# Nanobody replacements at a Thermofilum nucleotidyltransferase surface

A surface that mixes aromatic and aliphatic side chains with charges of both signs poses a double problem: a binder has to cover the hydrophobic groups without stranding the charged ones. A nanobody was varied against such a site on the polymerase beta nucleotidyltransferase domain-containing protein of Thermofilum sp. All structures and binding effects were computed, not measured, and may be mistaken.

Target sequence, possibly a single domain: MDREILKIIRNSILDVAERYNIEIDRIILFGSRARGDHREDSDWDILIIVRDFYGKRVLDDFWLDVKRKLVGEGIISEILVVDREKYERYRHLTGFVYYWAEKEGILVT

Starting nanobody: QVQLVESGGGLVQAGGSLRLSCAASGSISRFYAMGWYRQAPGKQRELVAAIMLGDRKDYADSVKGRFTLSRDNAKNTVYLQMNSLKPEDTAVYYCNVQRHGDYWGQGTQVTVSS

Here is the predicted structure of the unmutated complex.
Amino acid sequence: MDREILKIIRNSILDVAERYNIEIDRIILFGSRARGDHREDSDWDILIIVRDFYGKRVLDDFWLDVKRKLVGEGIISEILVVDREKYERYRHLTGFVYYWAEKEGILVT
Amino acid sequence: QVQLVESGGGLVQAGGSLRLSCAASGSISRFYAMGWYRQAPGKQRELVAAIMLGDRKDYADSVKGRFTLSRDNAKNTVYLQMNSLKPEDTAVYYCNVQRHGDYWGQGTQVTVSS
């Protein structure tokens, strides 16, 4: 059902990452759409784990361009970007999105 | 960028109360998560309380029933009401927020004397 939208999300993120020379570690759908308790108009909550820290400015620009590309596809999204080291450091804290993404998320790639 | 200012810490006798505040430089209604963590000397930083989108609240077992997390969107502030304080609550308390990245405050000391 939502597989076609997830494919669009995945391809959009990978296309932008290629332009930034960013290696994607994982893309995780989380939140209500991953739990299955969403409304039709719920946001697509997406965690993008990039392999390295590419600098805050680069990652902010990457975030913005991903956001823009998904809006262009008609996908209302909330996107978090984190490098793998930071994700691993904090993923055990239940107050972080990283914990819930790991526990309840759906791997998109 | 998100800037966070914690306040409200201090020295208090066991059984007393404190209210911590974390004021954010932007609207907190758009944060994925806001929460309080604490770190005592020689211990790892641990969750105290967090609020997620959808107003889901999560509390450490050790503080349930004593601490209450709330937010005031008009003031861009998250509060932690700490009642029935115990010496084991002594720690530096940090605010953390997540939006498109994560941000930590500088920390505020809470000391509970017996």

Numbering is sequential along each chain, not by an antibody scheme, and residues belong to the nanobody unless marked as the target's. Each mutant was built from and compared with the reference, the best design up to that point.

## 1. N96V/D102W

N96V/D102W, both in CDR3, was a poorer predicted binder than the starting design. N96 and D102 had lain against target F96, and D102 had also formed a salt bridge with target K86 and a hydrogen bond with target Y98. The mutant could not be placed reliably, possibly because tryptophan cannot supply that charge pair.

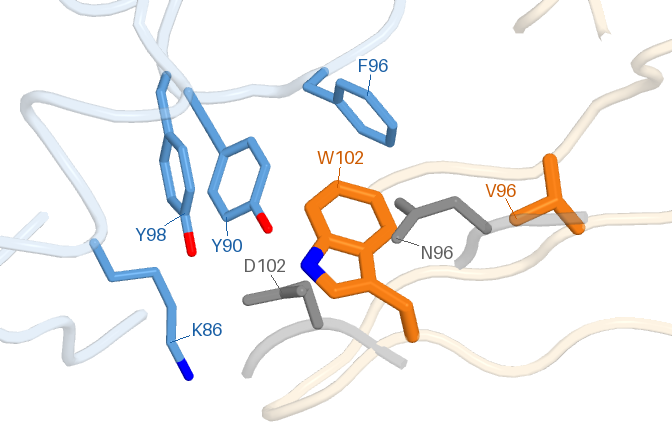
N96V/D102W near target K86, Y90, F96 and Y98, with old side chains gray, new ones orange and target residues blue. Throughout, dashed lines are the polar contacts of just the one model drawn; the discussion ignores those that don't recur across predictions.

## 2. D58N/Q98E

Predicted binding was reduced by D58N/Q98E. D58 in CDR2 had hydrogen-bonded to target T94, while Q98 in CDR3 had touched target F96 and V97 and bonded to the latter's backbone. Both replacements altered charge while preserving shape, but no dependable pose emerged to separate their effects.

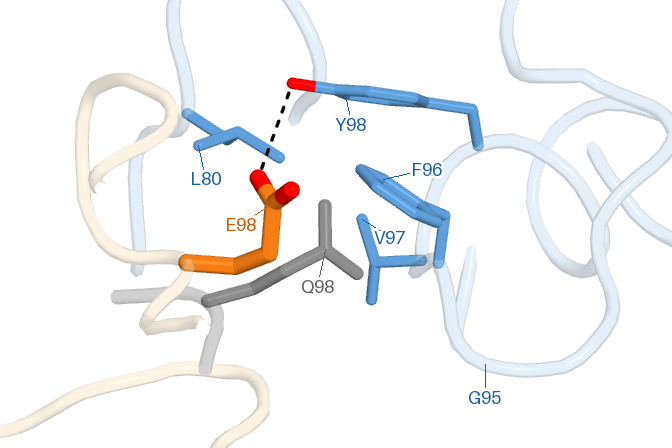
Q98E near target L80, F96, V97 and Y98.

## 3. M52S/G101L

M52S/G101L was a better predicted binder and became the reference. Serine gave up the CDR2 methionine's contact with target W100. In CDR3, where glycine had made no lasting contact, leucine settled against target L59 and V81, and neighboring H100 gained a hydrogen bond to target D60. Covering these aliphatic residues plausibly outweighed the lost contact.

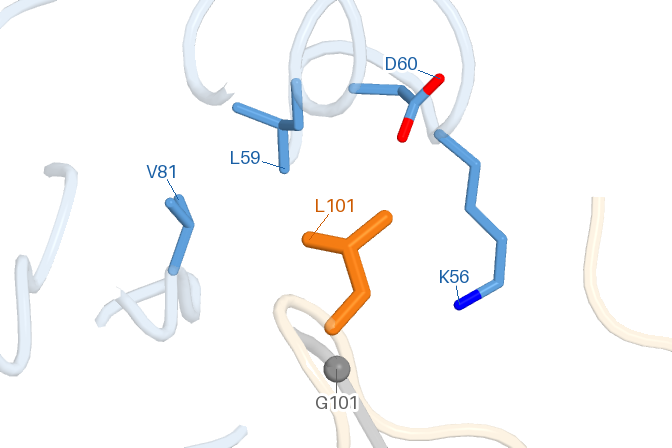
G101L near target K56, L59, D60 and V81.

## 4. Q98E/L101P

Q98E/L101P was predicted to diminish binding sharply, and its orientation was uncertain. The replacements removed the glutamine bonded to the backbone of target V97 and the leucine covering target L59 and V81. Proline also restricts the backbone and may have distorted CDR3.

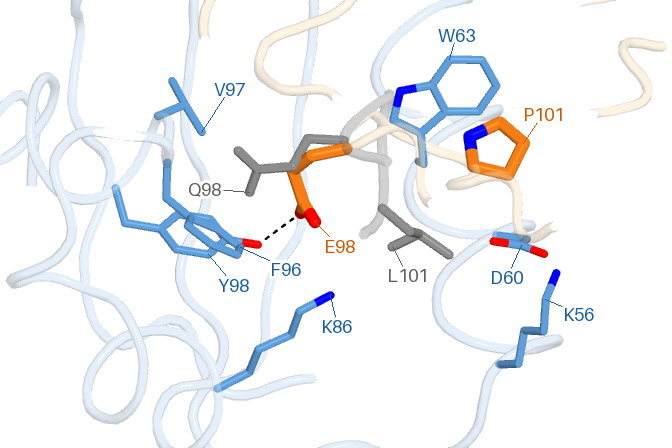
Q98E/L101P near target K56, W63, K86 and F96.

## 5. Y32R/N96P

A far poorer predicted binder resulted from Y32R/N96P. Y32 in CDR1 had spanned target F30, E78, L80 and V97 and hydrogen-bonded to target D45; N96 had adjoined target F96. Arginine might seem suited to the nearby acids, but alongside a proline in CDR3 it yielded no trustworthy complex.

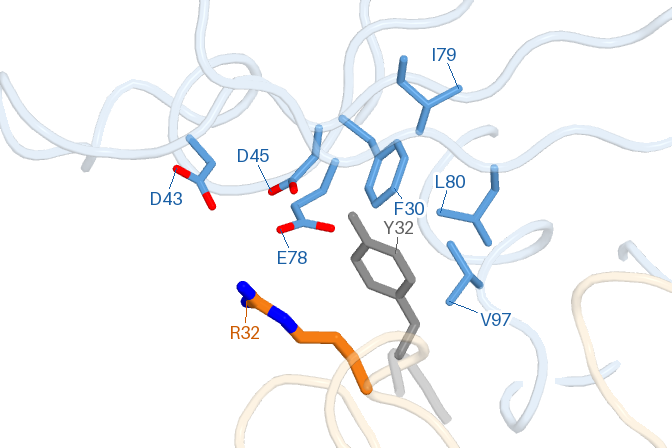
Y32R, laid onto the earlier pose, near target F30, D45, E78 and L80.

## 6. R56S/D102N

With R56S/D102N, predicted binding was greatly reduced. R56 in CDR2 had rested on target W100, and D102 had paired with target K86. No reliable pose remained. Asparagine keeps the size of aspartate without its charge, which suggested a role for the salt bridge, although truncating R56 could also have contributed.

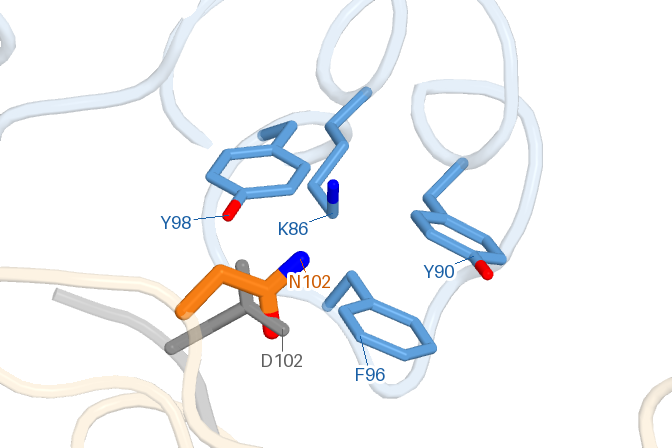
D102N near target K86, Y90, F96 and Y98.

## 7. Y32N/L101Q

Y32N/L101Q was predicted to diminish binding. The nanobody shifted, and N32 hydrogen-bonded to target V97 and Y98 in place of the tyrosine's broad contact. Q101 met target K56 instead of target L59 and V81, and framework Y37 left target L93 and F96. The new polar bonds apparently did not repay the lost hydrophobic coverage.

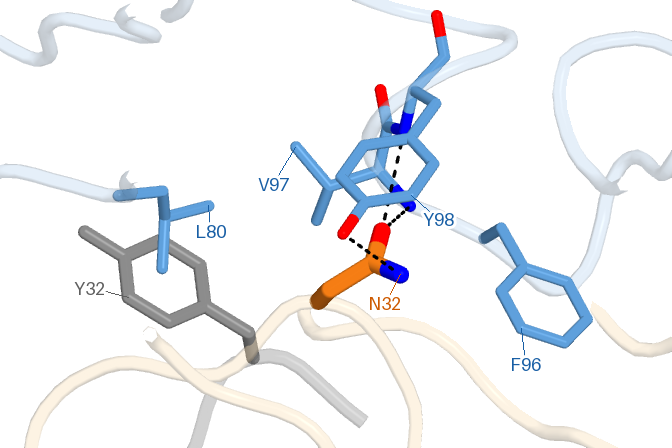
Y32N, with the old binder laid onto the new pose, near target F96, V97 and Y98.

## 8. A33P/D102Y

A33P/D102Y was a much poorer predicted binder, with no well-defined placement. A33 in CDR1 had only grazed target G95, but proline could have strained that loop. Tyrosine removed the carboxylate facing target K86, a loss shared with the earlier tryptophan and asparagine.

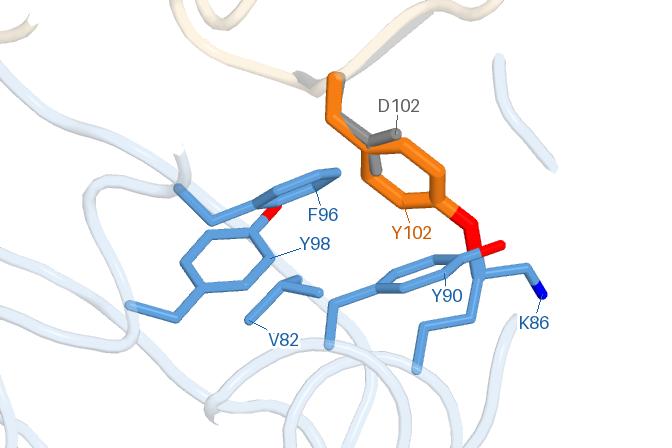
D102Y near target K86, Y90, F96 and Y98.

## 9. S29E/R99Q

Predicted binding was improved by S29E/R99Q, which became the reference. E29 in CDR1 reached target W63, where serine had made no steady contact, while position 99 in CDR3 remained marginal. Y32 switched its hydrogen bond from target D45 to target E78, and R30 lost a salt bridge to target D43. These offsetting changes did not clearly explain the gain.

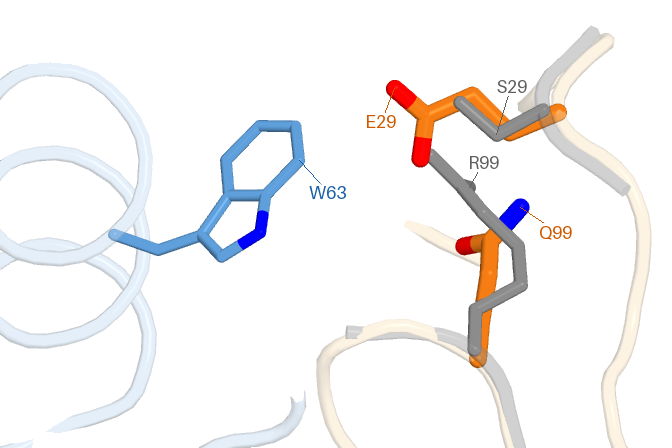
S29E/R99Q with target W63.

## 10. H100F/L101I

H100F/L101I, in CDR3, greatly reduced predicted binding. Phenylalanine kept the contact with target W63 and the backbone bond to target V81, but could not reproduce the histidine's hydrogen bond to target D60. Isoleucine retained target K56 while losing target L59 and V81. Hydrophobicity alone thus seemed insufficient here, with polarity and branching both possible factors.

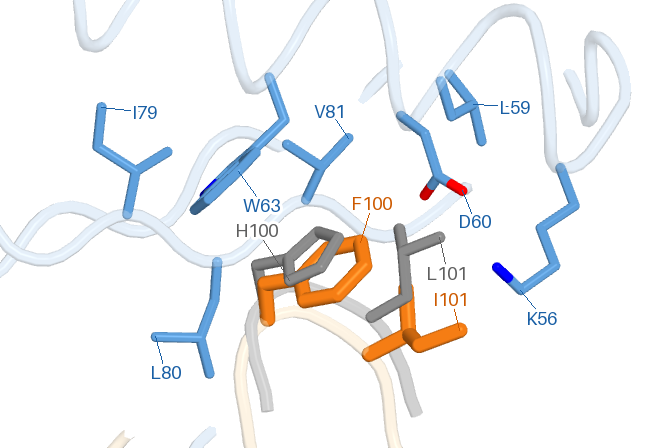
H100F/L101I near target L59, D60, W63 and V81.

## 11. A33S/G54D

A33S/G54D gave a poorer predicted binder. Unlike alanine, S33 hydrogen-bonded to the backbone of target G95 and V97; position 54 in CDR2 had no steady contact before or after. In the shifted pose, Y32 lost target E78 and E29 approached that acid, so repulsion may have offset the new bonds.

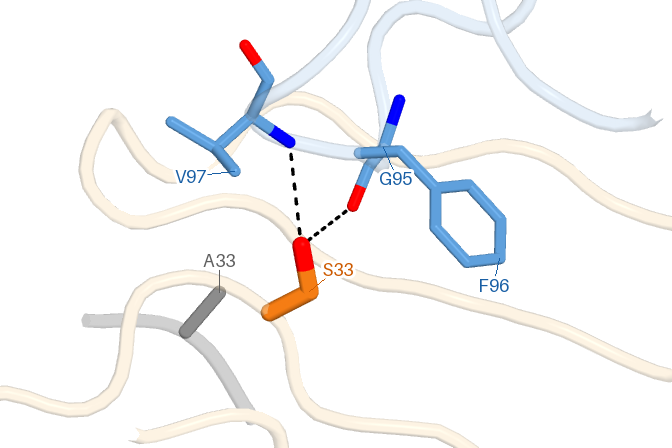
A33S near target G95, F96 and V97.

## 12. E29S/Q98E

Predicted binding was essentially unchanged by E29S/Q98E, and the reference was kept. S29 lost the contact with target W63. As the pose moved, E98 exchanged the glutamine's bonds to the target backbone for a salt bridge with target K86 and a hydrogen bond to target Y98. An acid could therefore be accommodated here, despite the poorer earlier mutants containing Q98E.

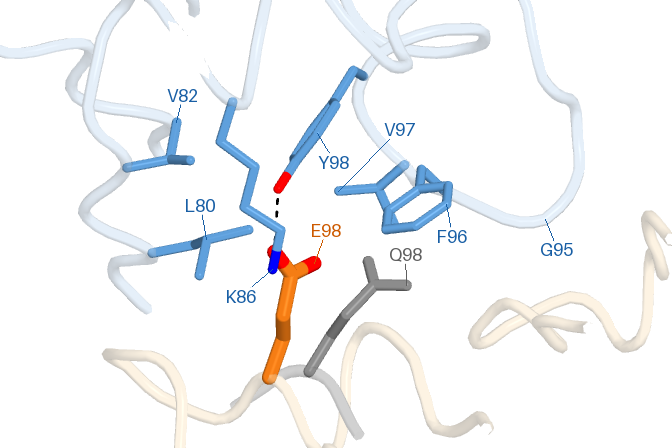
Q98E near target L80, K86, F96 and Y98.

## 13. Y32L/R56G

Y32L/R56G lowered predicted binding. Leucine still touched target E78 but lost the hydrogen bond to it, along with the contacts to target L80 and V97. Glycine gave up the arginine's contact with target W100. Two parts of the interface were thinned at once, and either could account for the decline.

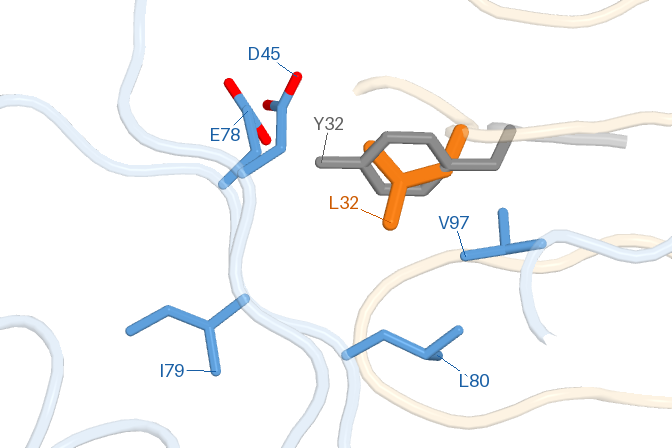
Y32L near target E78, L80 and V97.

## 14. A50H/N96V

A50H/N96V was predicted to diminish binding severely. H50 in CDR2 pressed against target G95, which alanine had only brushed, and V96 preserved the contact with target F96. Elsewhere, E29 left target W63, R56 left target W100, and Q98 lost its bond to target G95. Crowding by histidine was one possible cause, though N96V had also featured in a poorer mutant.

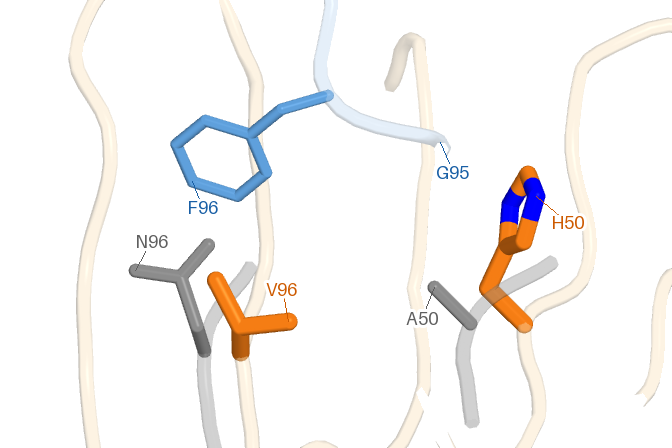
A50H/N96V near target G95 and F96.

## 15. Y32T/Y103F

The Y32T/Y103F mutant was a poorer predicted binder. In a displaced pose, T32 kept target L80 and V97 and bonded to target V97 and Y98, but lost target E78. Position 103 in CDR3 lost its faint contact with target K56 and D60. As with asparagine, a small polar residue at 32 accompanied the departure of Y37 from target L93 and F96.

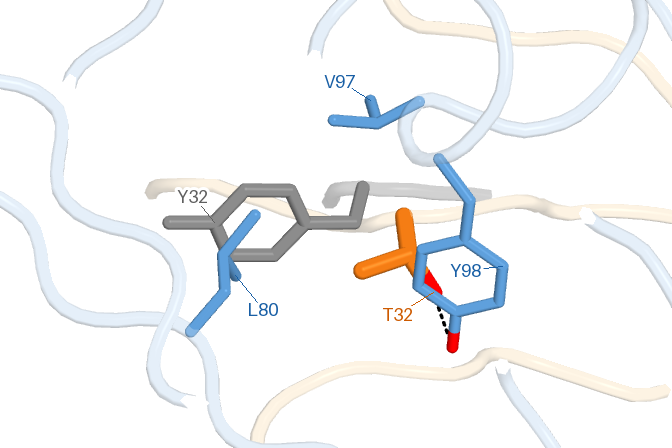
Y32T, with the old binder laid onto the new pose, near target L80, V97 and Y98.

## 16. L101P/D102N

Predicted binding fell steeply with L101P/D102N, and no credible pose was obtained. L101 had covered target K56, L59 and V81, while D102 had bonded to target K56, K86 and Y98. The pair probably deprived CDR3 of a hydrophobic anchor and a charged one together.

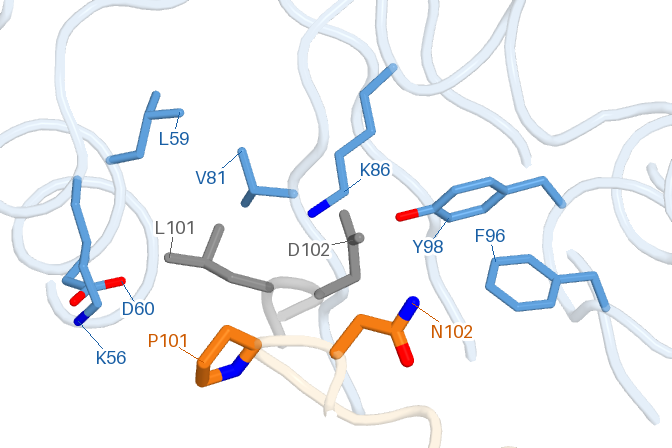
L101P/D102N near target L59, V81, K86 and Y98.

## 17. Y32I/L101E

Y32I/L101E was predicted to diminish binding. Of the tyrosine's partners, isoleucine retained only target L80. E101 formed a salt bridge with target K56, but lay close to the like charge of target D60 and no longer covered target L59 and V81. The added charge pair seemed a poor exchange for those contacts.

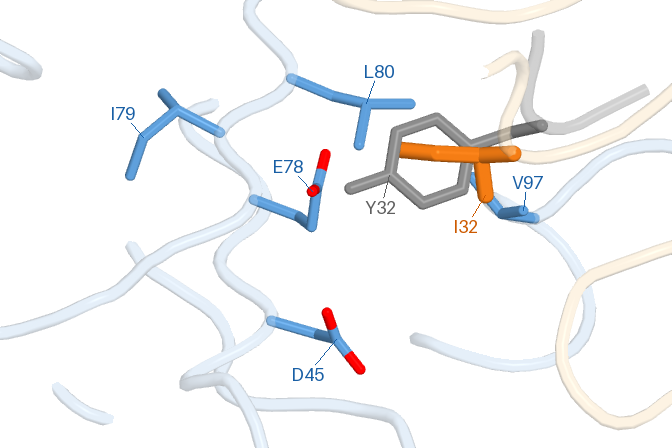
Y32I near target E78, L80 and V97.

## 18. A33S/D102E

A33S/D102E was predicted to boost binding and became the reference. S33 met target F96 and hydrogen-bonded to the backbone of target V97. The longer E102 kept the salt bridge with target K86, although it lost the bond to target Y98 and approached target D83. A shift in pose brought framework Y37 and L47 onto target Y90 and took E29 off target W63. Since A33S had also appeared in a poorer mutant, its benefit, if any, seemed to depend on context.

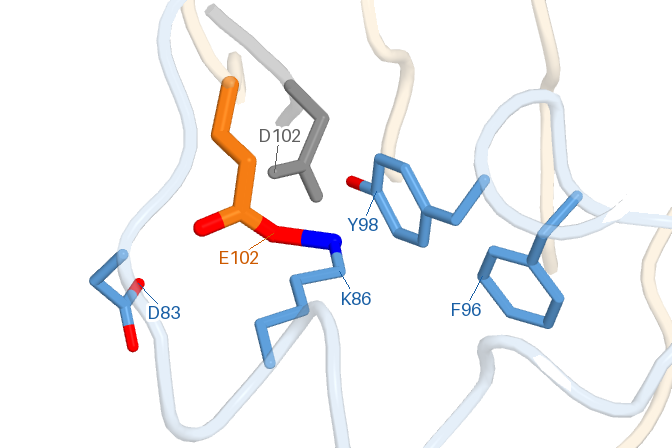
D102E near target D83, K86, F96 and Y98.

## 19. L53R/Q98D

L53R/Q98D improved predicted binding and became the reference. R53 in CDR2 just reached target D45, where leucine had made no steady contact. D98 gave up the glutamine's contacts with target V81 and V97, kept those with target L80 and Y98, and added a salt bridge to target K86. A second carboxylate on this lysine was a plausible, though unisolated, source of the gain.

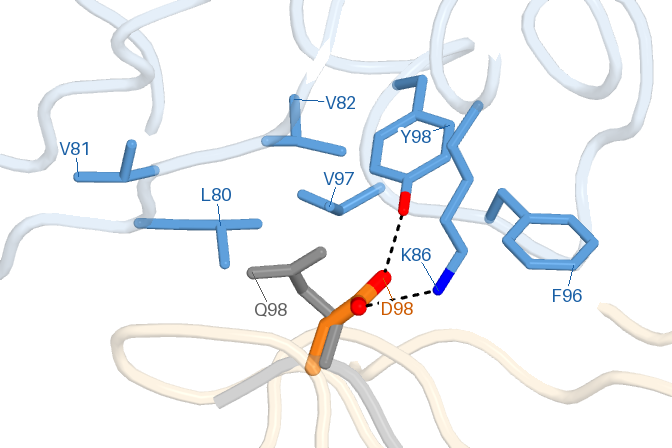
Q98D near target L80, K86, V97 and Y98.

## What the predictions favor at this site

The best design carried S29E/A33S/M52S/L53R/Q98D/R99Q/G101L/D102E. It was a far better predicted binder than the start, with a confidently modelled interface.

Final nanobody: QVQLVESGGGLVQAGGSLRLSCAASGSIERFYSMGWYRQAPGKQRELVAAISRGDRKDYADSVKGRFTLSRDNAKNTVYLQMNSLKPEDTAVYYCNVDQHLEYWGQGTQVTVSS

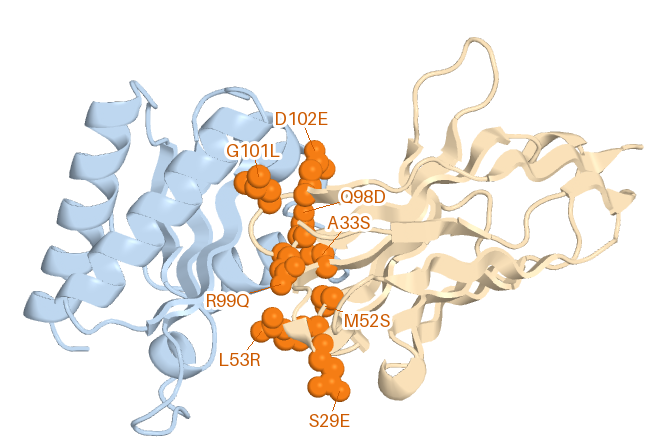
The final complex, with the target pale blue, the nanobody pale orange and side chains that differ from the start as orange spheres.

Because replacements came in pairs, individual preferences remained inferences. The predictions favored an acid at 102 facing target K86, joined by aspartate at 98. They also favored leucine at 101 over target L59 and V81, and histidine at 100, which could both contact target W63 and hydrogen-bond to target D60.

Outside CDR3, tyrosine was preferred at 32, covering target F30, L80 and V97 while bonding to a neighboring acid. Small residues at 33, 50 and 52 fitted against the target loop from T94 to V97, supported by D58, with R56 on target W100 and framework Y37 and L47 on target Y90.

The changes to avoid, on these predictions, were loss of the charge at 102, substitution of Y32, N96, H100 or L101, shortening of R56, added bulk at 50, and proline at 33, 96 or 101.